Designing a minibinder against bacterial acylneuraminate cytidylyltransferase

A leucine on one of the target's helices stands out in a binding site otherwise rich in charged side chains and backbone groups. The target is bacterial acylneuraminate cytidylyltransferase, the enzyme that activates sialic acid, and the binder was a 75-residue helical miniprotein. All structures and binding effects here were predicted by a model, and none should be taken as an experimental result.

Target sequence: MSTVACIFARAGSKGIPNKNIQTFSGKPLISWSVELALQIRQINEVFVSTDSEEIAEIARMAGATIPFIRPSELATDTSPEWDSWQHFINYLTDKDGRLPDVFLSLPATAPLRSTIDVENCLNEFKKGGADFVIGITPSQRNPYYNMVKKGEDNQVNLVIQQVEKYSRRQDTPEIFDLTTICYVGKPSTILTKNSIFEGKVAGVEIPRERAIDIDTELDFQIAEFLFKSKANQ

Starting binder: MSDRDRWRLRLAFIRVLKALRNYIDLREDYDRARRGDPRVSREELRRLRRGVGHKLQEVADDLRRFIDILFRILR

Predicted starting complex, target first:
């Protein structure tokens, strides 16, 4: 079974300049995802798709394969990540003469993931019941009782209004956040569908403390604190 | 040997092992197709053969890199 992992990393970033190569606990942020993926026996190859020669060189030094420099039209602020997934899978199919069996995306912005998180997602996918597996974590917010939409004149309303069914928190459906810990997908479905949720999607629970996604400087500081705390245990 | 050197050597060796597995697997696919799988066109067979060559080159490259790192450490 051929499992290919790719870290998709463009040069531009909105929250933190050059986020993917900023030093995170002594190494470039992207290097942690590359090195973790290399340690997972189930992963056959580890790639980085990037539009940046600088990111490519750092990722190559961490042990990734750089199959191409990503076309600039796939690396803009408005480019769908899905198009980059399809581009990568098409490239590999042409190069190897066959479709990979399993596609895995490991965003650099989740440096606290562990090898077991990825292995659990791969094992769930191999059960054969889903087109995609995504890491999820119990949400601390719930659209039925403590999430609101802001309207005109600063008025707010619950995201999902249920007049009489959910008077107490325990009566609401269990809600999870999507995480960036791990995306596992069927390559043929990625090439033929337009989004993850056009396929059948299964979730694997990830502990909240490993599920942090770095978007802001605050996220970066929290993640680095948690990382160092675990290294000292 | 430093912890950094040990880590670099380990990663280089892991890449060699993965490259070998990938070569063997693709080579087996090519051999099956060459034996007359009717679902494989002539152009697909040519692409598979080219892919096998690329995988073999990756084994050579990764092995060379591992050896270079090893001798640098042992110097």

Each candidate was made from the template, the best design at that point, and compared with it. Mutations always refer to the binder, and their contact partners to the target.

Candidate 1. R15Y replaced a first-helix arginine that lay against target G63 and hydrogen-bonded to its backbone. Predicted affinity decreased sharply, and the model could not place the binder with confidence. A rigid tyrosine probably could not reproduce arginine's flexible reach to the backbone carbonyl.

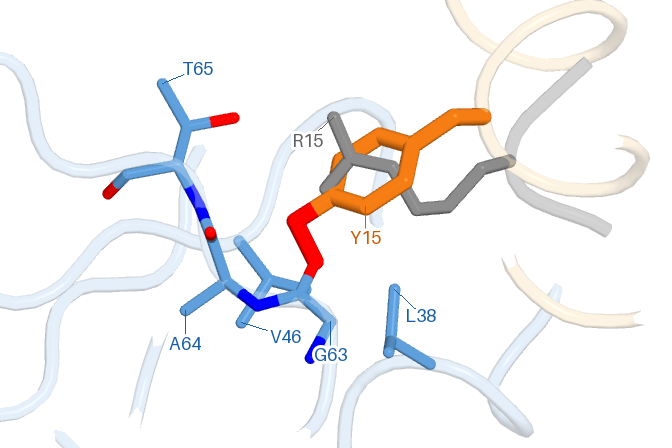
R15Y near target L38, G63, A64 and T65, with the old side chain gray, the new one orange and target residues blue. Only one of the repeated predictions is pictured each time, with dashes for its possible hydrogen bonds; the text counts only contacts that most of the models share.

Candidate 2. R21I removed an arginine that hydrogen-bonded to the backbone of target R41 and I43, while D29E lengthened an aspartate paired with target R98. The calculation disfavored the pair. E29 kept the salt bridge and added packing, but I21 made no lasting contact. The lost hydrogen bonds were the likelier cost, although the mutations were not separated.

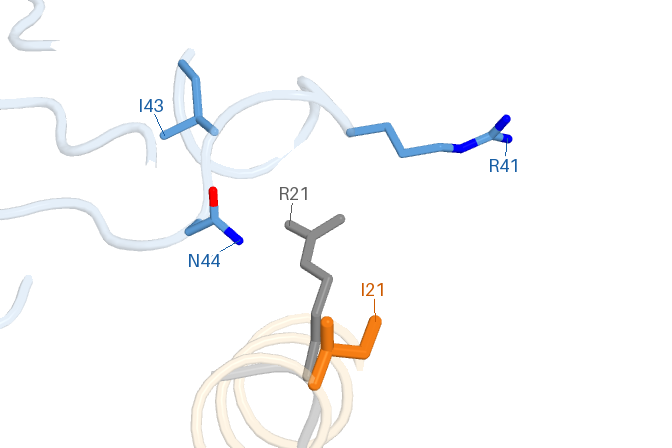
R21I with target R41, I43 and N44.

Candidate 3. R15I changed the arginine at target G63, and L48I changed a second-helix leucine resting on target G97. The candidate was far less likely to bind, by the model. No reliable pose emerged. Isoleucine has no side-chain hydrogen-bond donor, so position 15 was again suspect.

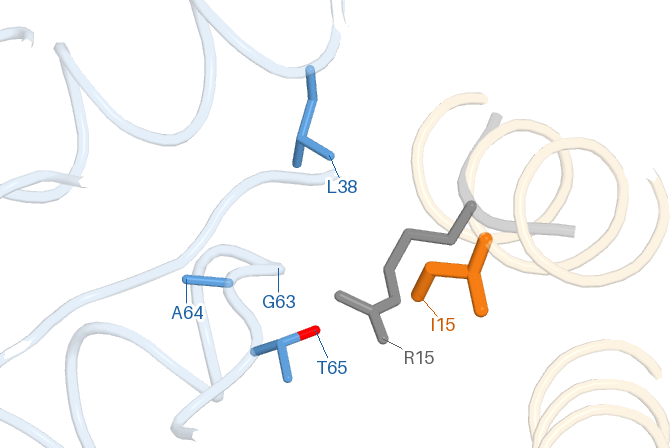
R15I laid onto the template's pose, with target L38, G63, A64 and T65.

Candidate 4. L48I, at target G97, was combined with K55Y, which replaced a lysine salt-bridged to target E45 and D96 and close to target K95. This design ranked lower. Y55 packed against both acids and hydrogen-bonded to them, I48 only grazed the target, and binder L26 lost its packing on target R98. Neutral hydrogen bonds may have been a poor exchange for salt bridges, but looser packing could also have contributed.

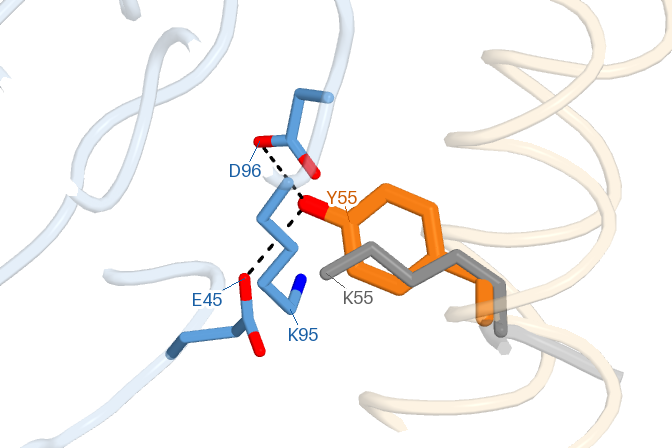
K55Y with target E45, K95 and D96.

Candidate 5. L11P replaced a leucine packed against target E35 and L38, and R47Q replaced an arginine that brushed target residues 94 to 97. Together they were predicted to be strongly deleterious, leaving no dependable pose. Proline probably disturbed the first helix as well as removing a hydrophobic contact, though the share of R47Q was unknown.

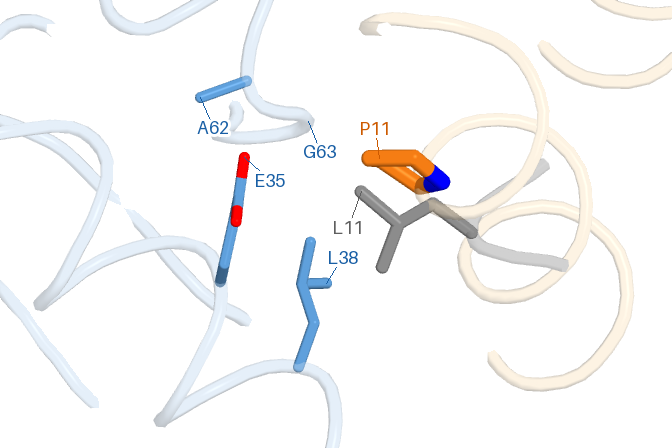
L11P with target E35, L38, A62 and G63.

Candidate 6. L26T shortened a leucine lying on target R98, and R47N shortened the arginine beside target residues 94 to 97. The candidate ranked much lower, and its placement was uncertain. Both new residues have less reach and suit helices less well, so either could have been responsible.

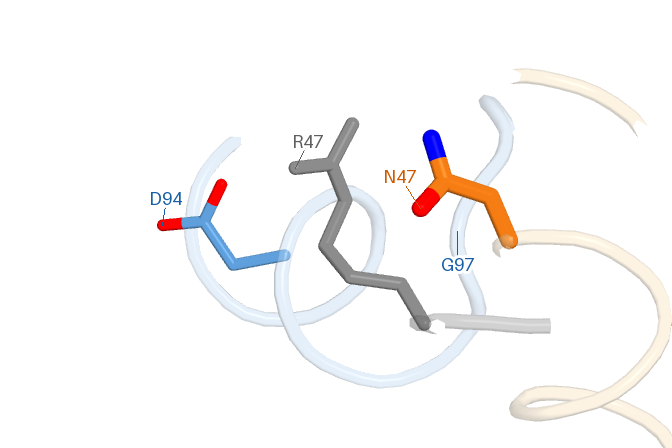
R47N with target D94 and G97.

Candidate 7. R15F put phenylalanine in place of the arginine bonded to the backbone of target G63. The calculation strongly disfavored it and settled on no pose. With two aromatic residues and an aliphatic one now tried, the results suggested that hydrophobic bulk could not replace arginine's long, charged hydrogen-bond donor.

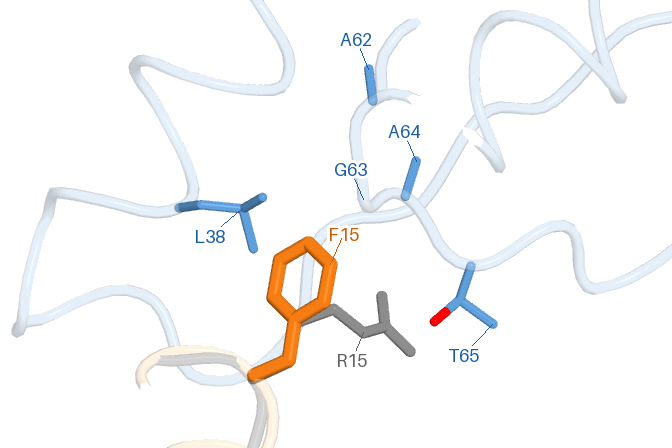
R15F laid onto the template's pose, with target L38, A62, G63, A64 and T65.

Candidate 8. E58D shortened a glutamate that formed a salt bridge with target K95 but also sat near the like-charged target E45. Predicted affinity increased, and this became the template. D58 lost the salt bridge and remained close to E45, so the contacts did not explain the gain.

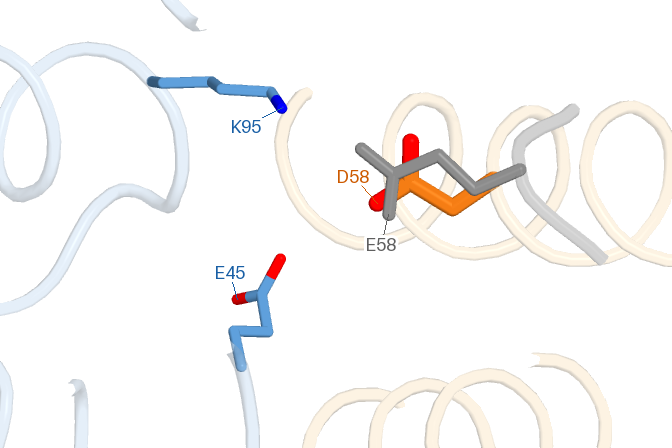
E58D with target E45 and K95.

Candidate 9. K18Q replaced a lysine that packed on target L38 and hydrogen-bonded to the backbone of L38, I40 and I43. R21D reversed the charge of the arginine bonded to the backbone of target R41 and I43. By the model, binding became much less likely, with no trustworthy pose. Carbonyls at the end of a target helix suit positive donors, and removing two such donors at once probably undid this anchor.

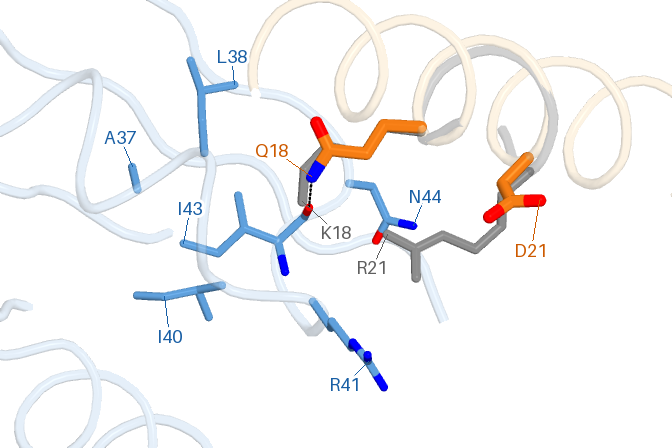
K18Q and R21D with target A37, L38, I40, R41, I43 and N44.

Candidate 10. R42P and E44Q changed two second-helix residues, neither in regular contact with the target. The pair was predicted to be beneficial and was carried forward. The new residues also stayed clear of the target. Proline can suit the start of a helix, so an effect on the binder's own fold was possible, but the contacts offered no explanation.

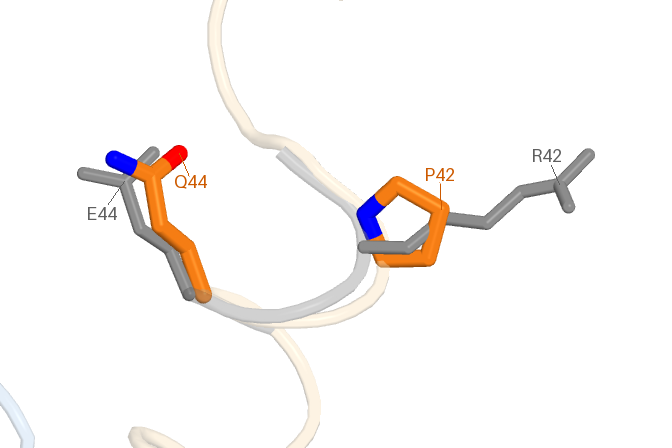
R42P and E44Q, with no target residue near enough to be drawn.

Candidate 11. L11E placed an acid where leucine had packed against target E35 and L38. Predicted affinity fell steeply, and no convincing pose remained. The carboxylate would have faced both a like charge and a hydrophobic side chain. Together with candidate 5, this suggested a need for nonpolar packing from an intact helix.

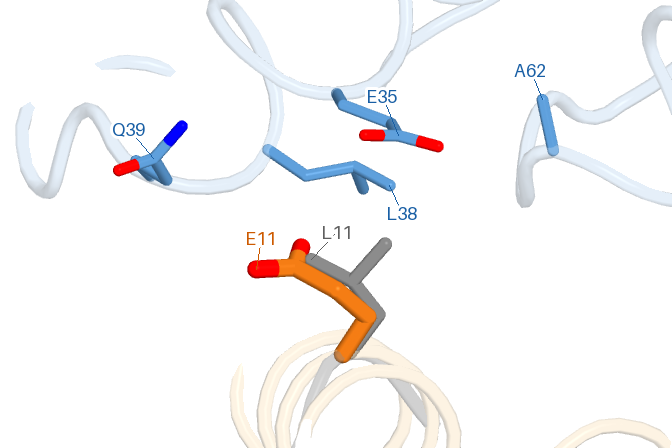
L11E laid onto the template's pose, with target E35, L38, Q39 and A62.

Candidate 12. R21K swapped the arginine at the backbone of target R41 and I43 for lysine, and L48Q made the leucine on target G97 polar. The design ranked lower. Q48 still lay on G97, but K21 merely skimmed target N44, and binder R65 lost a hydrogen bond to the backbone of target M61. Positive charge alone may not have replaced arginine's multiple donors, although L48Q could share the blame.

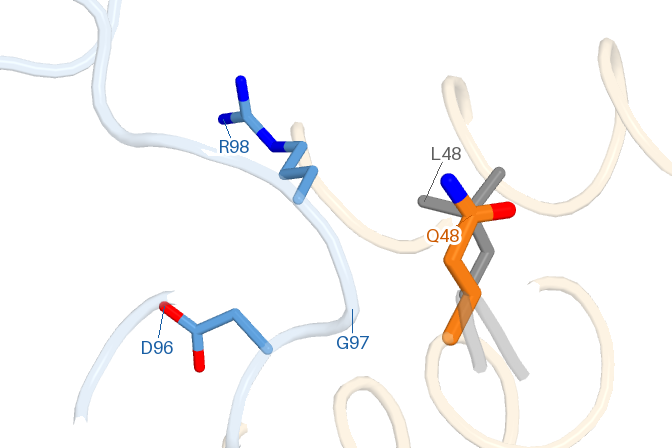
L48Q with target D96, G97 and R98.

Candidate 13. N22F replaced an asparagine hydrogen-bonded to both the backbone and side chain of target N44, and D25N neutralized an aspartate in faint contact with N44. The combination was heavily disfavored by the calculation. F22 packed on target S2, N44 and E45 without those hydrogen bonds, while N25 stayed marginal. Binder R21 lost its bond to target I43, and binder K55 its salt bridge to target D96, suggesting that the ring displaced its neighbors.

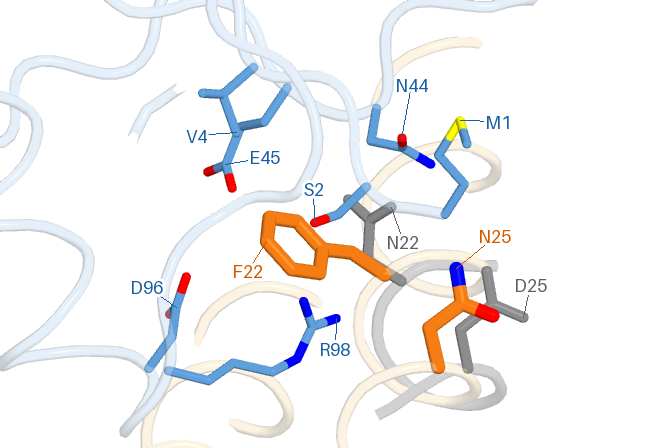
N22F and D25N with target M1, S2, V4, N44, E45, D96 and R98.

Candidate 14. N22H alone changed the asparagine paired with target N44. It was predicted to be highly deleterious. H22 packed on N44 but hydrogen-bonded to target S2 and E45 instead. Binder W7 lost contacts with target E35 and Q39, and binder L11 moved from E35 toward target A62 and G63. As with phenylalanine, a ring seemed to break the N44 pairing and shift the binder.

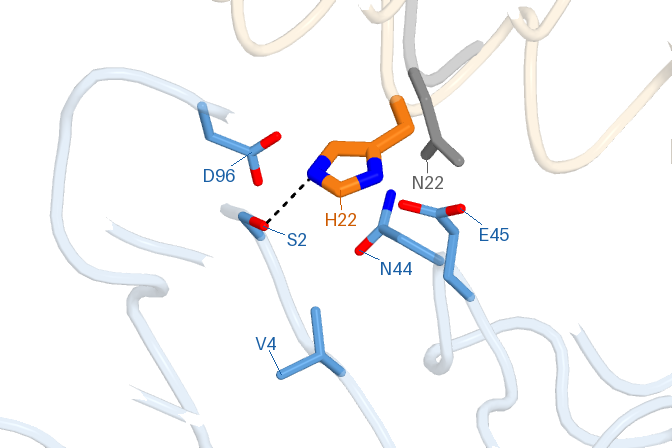
N22H with target S2, V4, N44, E45 and D96.

Candidate 15. R21K again changed the arginine at target R41 and I43, this time with K55R at the lysine bridging target E45 and D96. Predicted affinity decreased greatly. R55 kept both salt bridges but lay near the positive target K95, and K21 again lost the backbone bonds. Binder W7 and L11 also lost contacts at target E35. Conserving charge apparently did not conserve the fit, though neither mutation was tested alone.

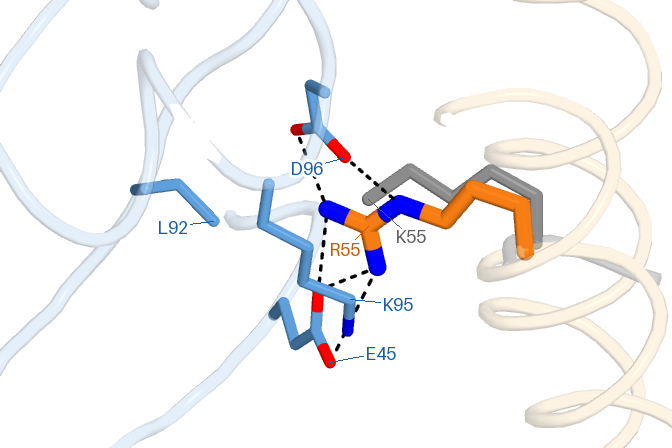
K55R with target E45, L92, K95 and D96.

Candidate 16. W7F replaced a tryptophan that packed on target E35 and Q39 and hydrogen-bonded to E35, while L26R replaced the leucine on target R98. The candidate was more likely to bind, by the model, and became the template. F7 kept the packing without the hydrogen bond. R26 lay against R98 despite their like charges, and binder L48 gained packing there too. Arginines can stack, which may have helped, but neither mutation could be credited individually.

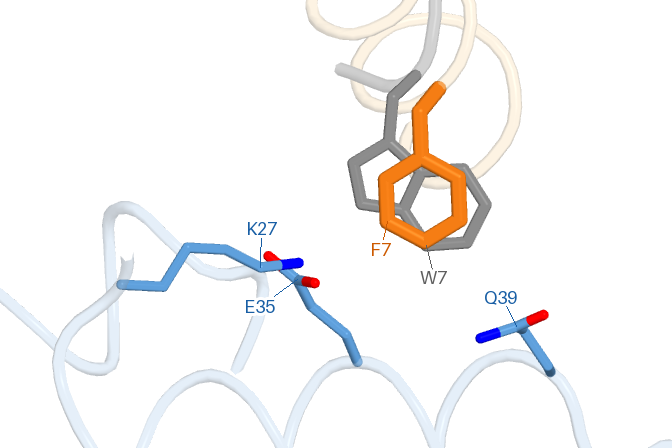
W7F with target K27, E35 and Q39.

Candidate 17. R47V replaced an arginine that by now packed on target G97. The calculation disfavored it. V47 scarcely reached target D96 and G97, binder L48 left target R98, and binder K18 lost its bond to the backbone of target L38. A new salt bridge from binder R26 to target D96 did not compensate. Reach probably mattered, consistent with the shorter residues in candidates 5 and 6.

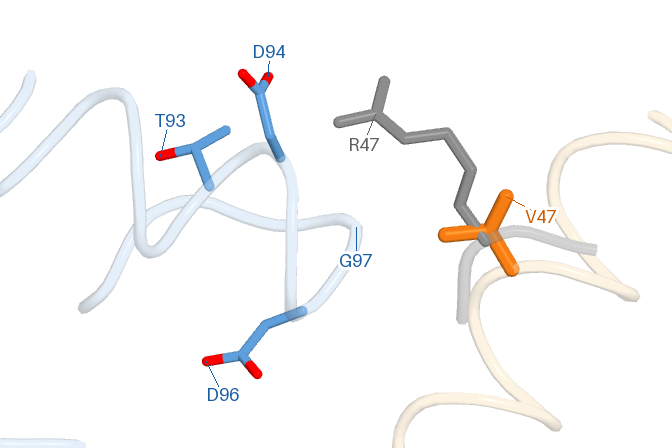
R47V with target T93, D94, D96 and G97.

The best design was candidate 16, carrying W7F, L26R, R42P, E44Q and E58D. It ranked far above the starting binder, and its interface was predicted with confidence.

Final binder: MSDRDRFRLRLAFIRVLKALRNYIDRREDYDRARRGDPRVSPEQLRRLRRGVGHKLQDVADDLRRFIDILFRILR

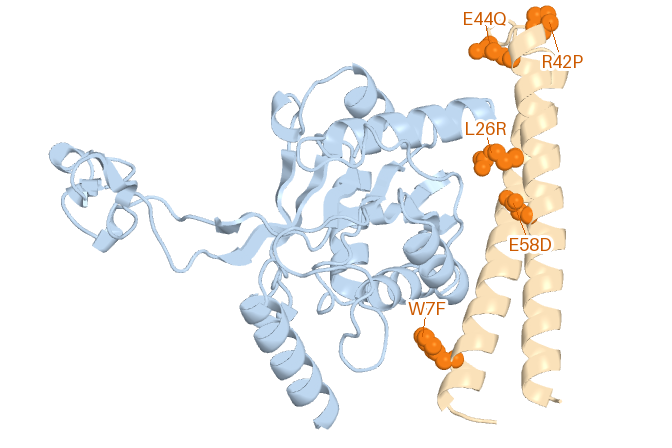
The final complex, with the target pale blue, the binder pale orange and side chains that differ from the start as orange spheres.

The predictions favored a first helix that combined nonpolar packing with hydrogen bonds to the target's backbone. An aromatic residue at binder position 7 and leucine at 11 covered target E35, L38 and Q39. Binder R15 reached target G63, A64 and T65, binder K18 and R21 bonded to the backbone between target L38 and I43, and the small amide of binder N22 paired with target N44. The evidence was clearest for L11, R15 and N22, since K18 and R21 were only changed alongside other mutations.

On the charged side of the site, the favored design kept binder K55 between target E45 and D96, binder D29 against target R98, and long side chains at 26, 47 and 48 over target G97 and R98. Aspartate was preferred to glutamate at binder position 58. The predictions argued against hydrophobic replacements at 15, rings at 22, an acid or probably proline at 11, and shorter side chains at 47. Even swaps between lysine and arginine at 21 and 55 appeared only in lower-ranked designs.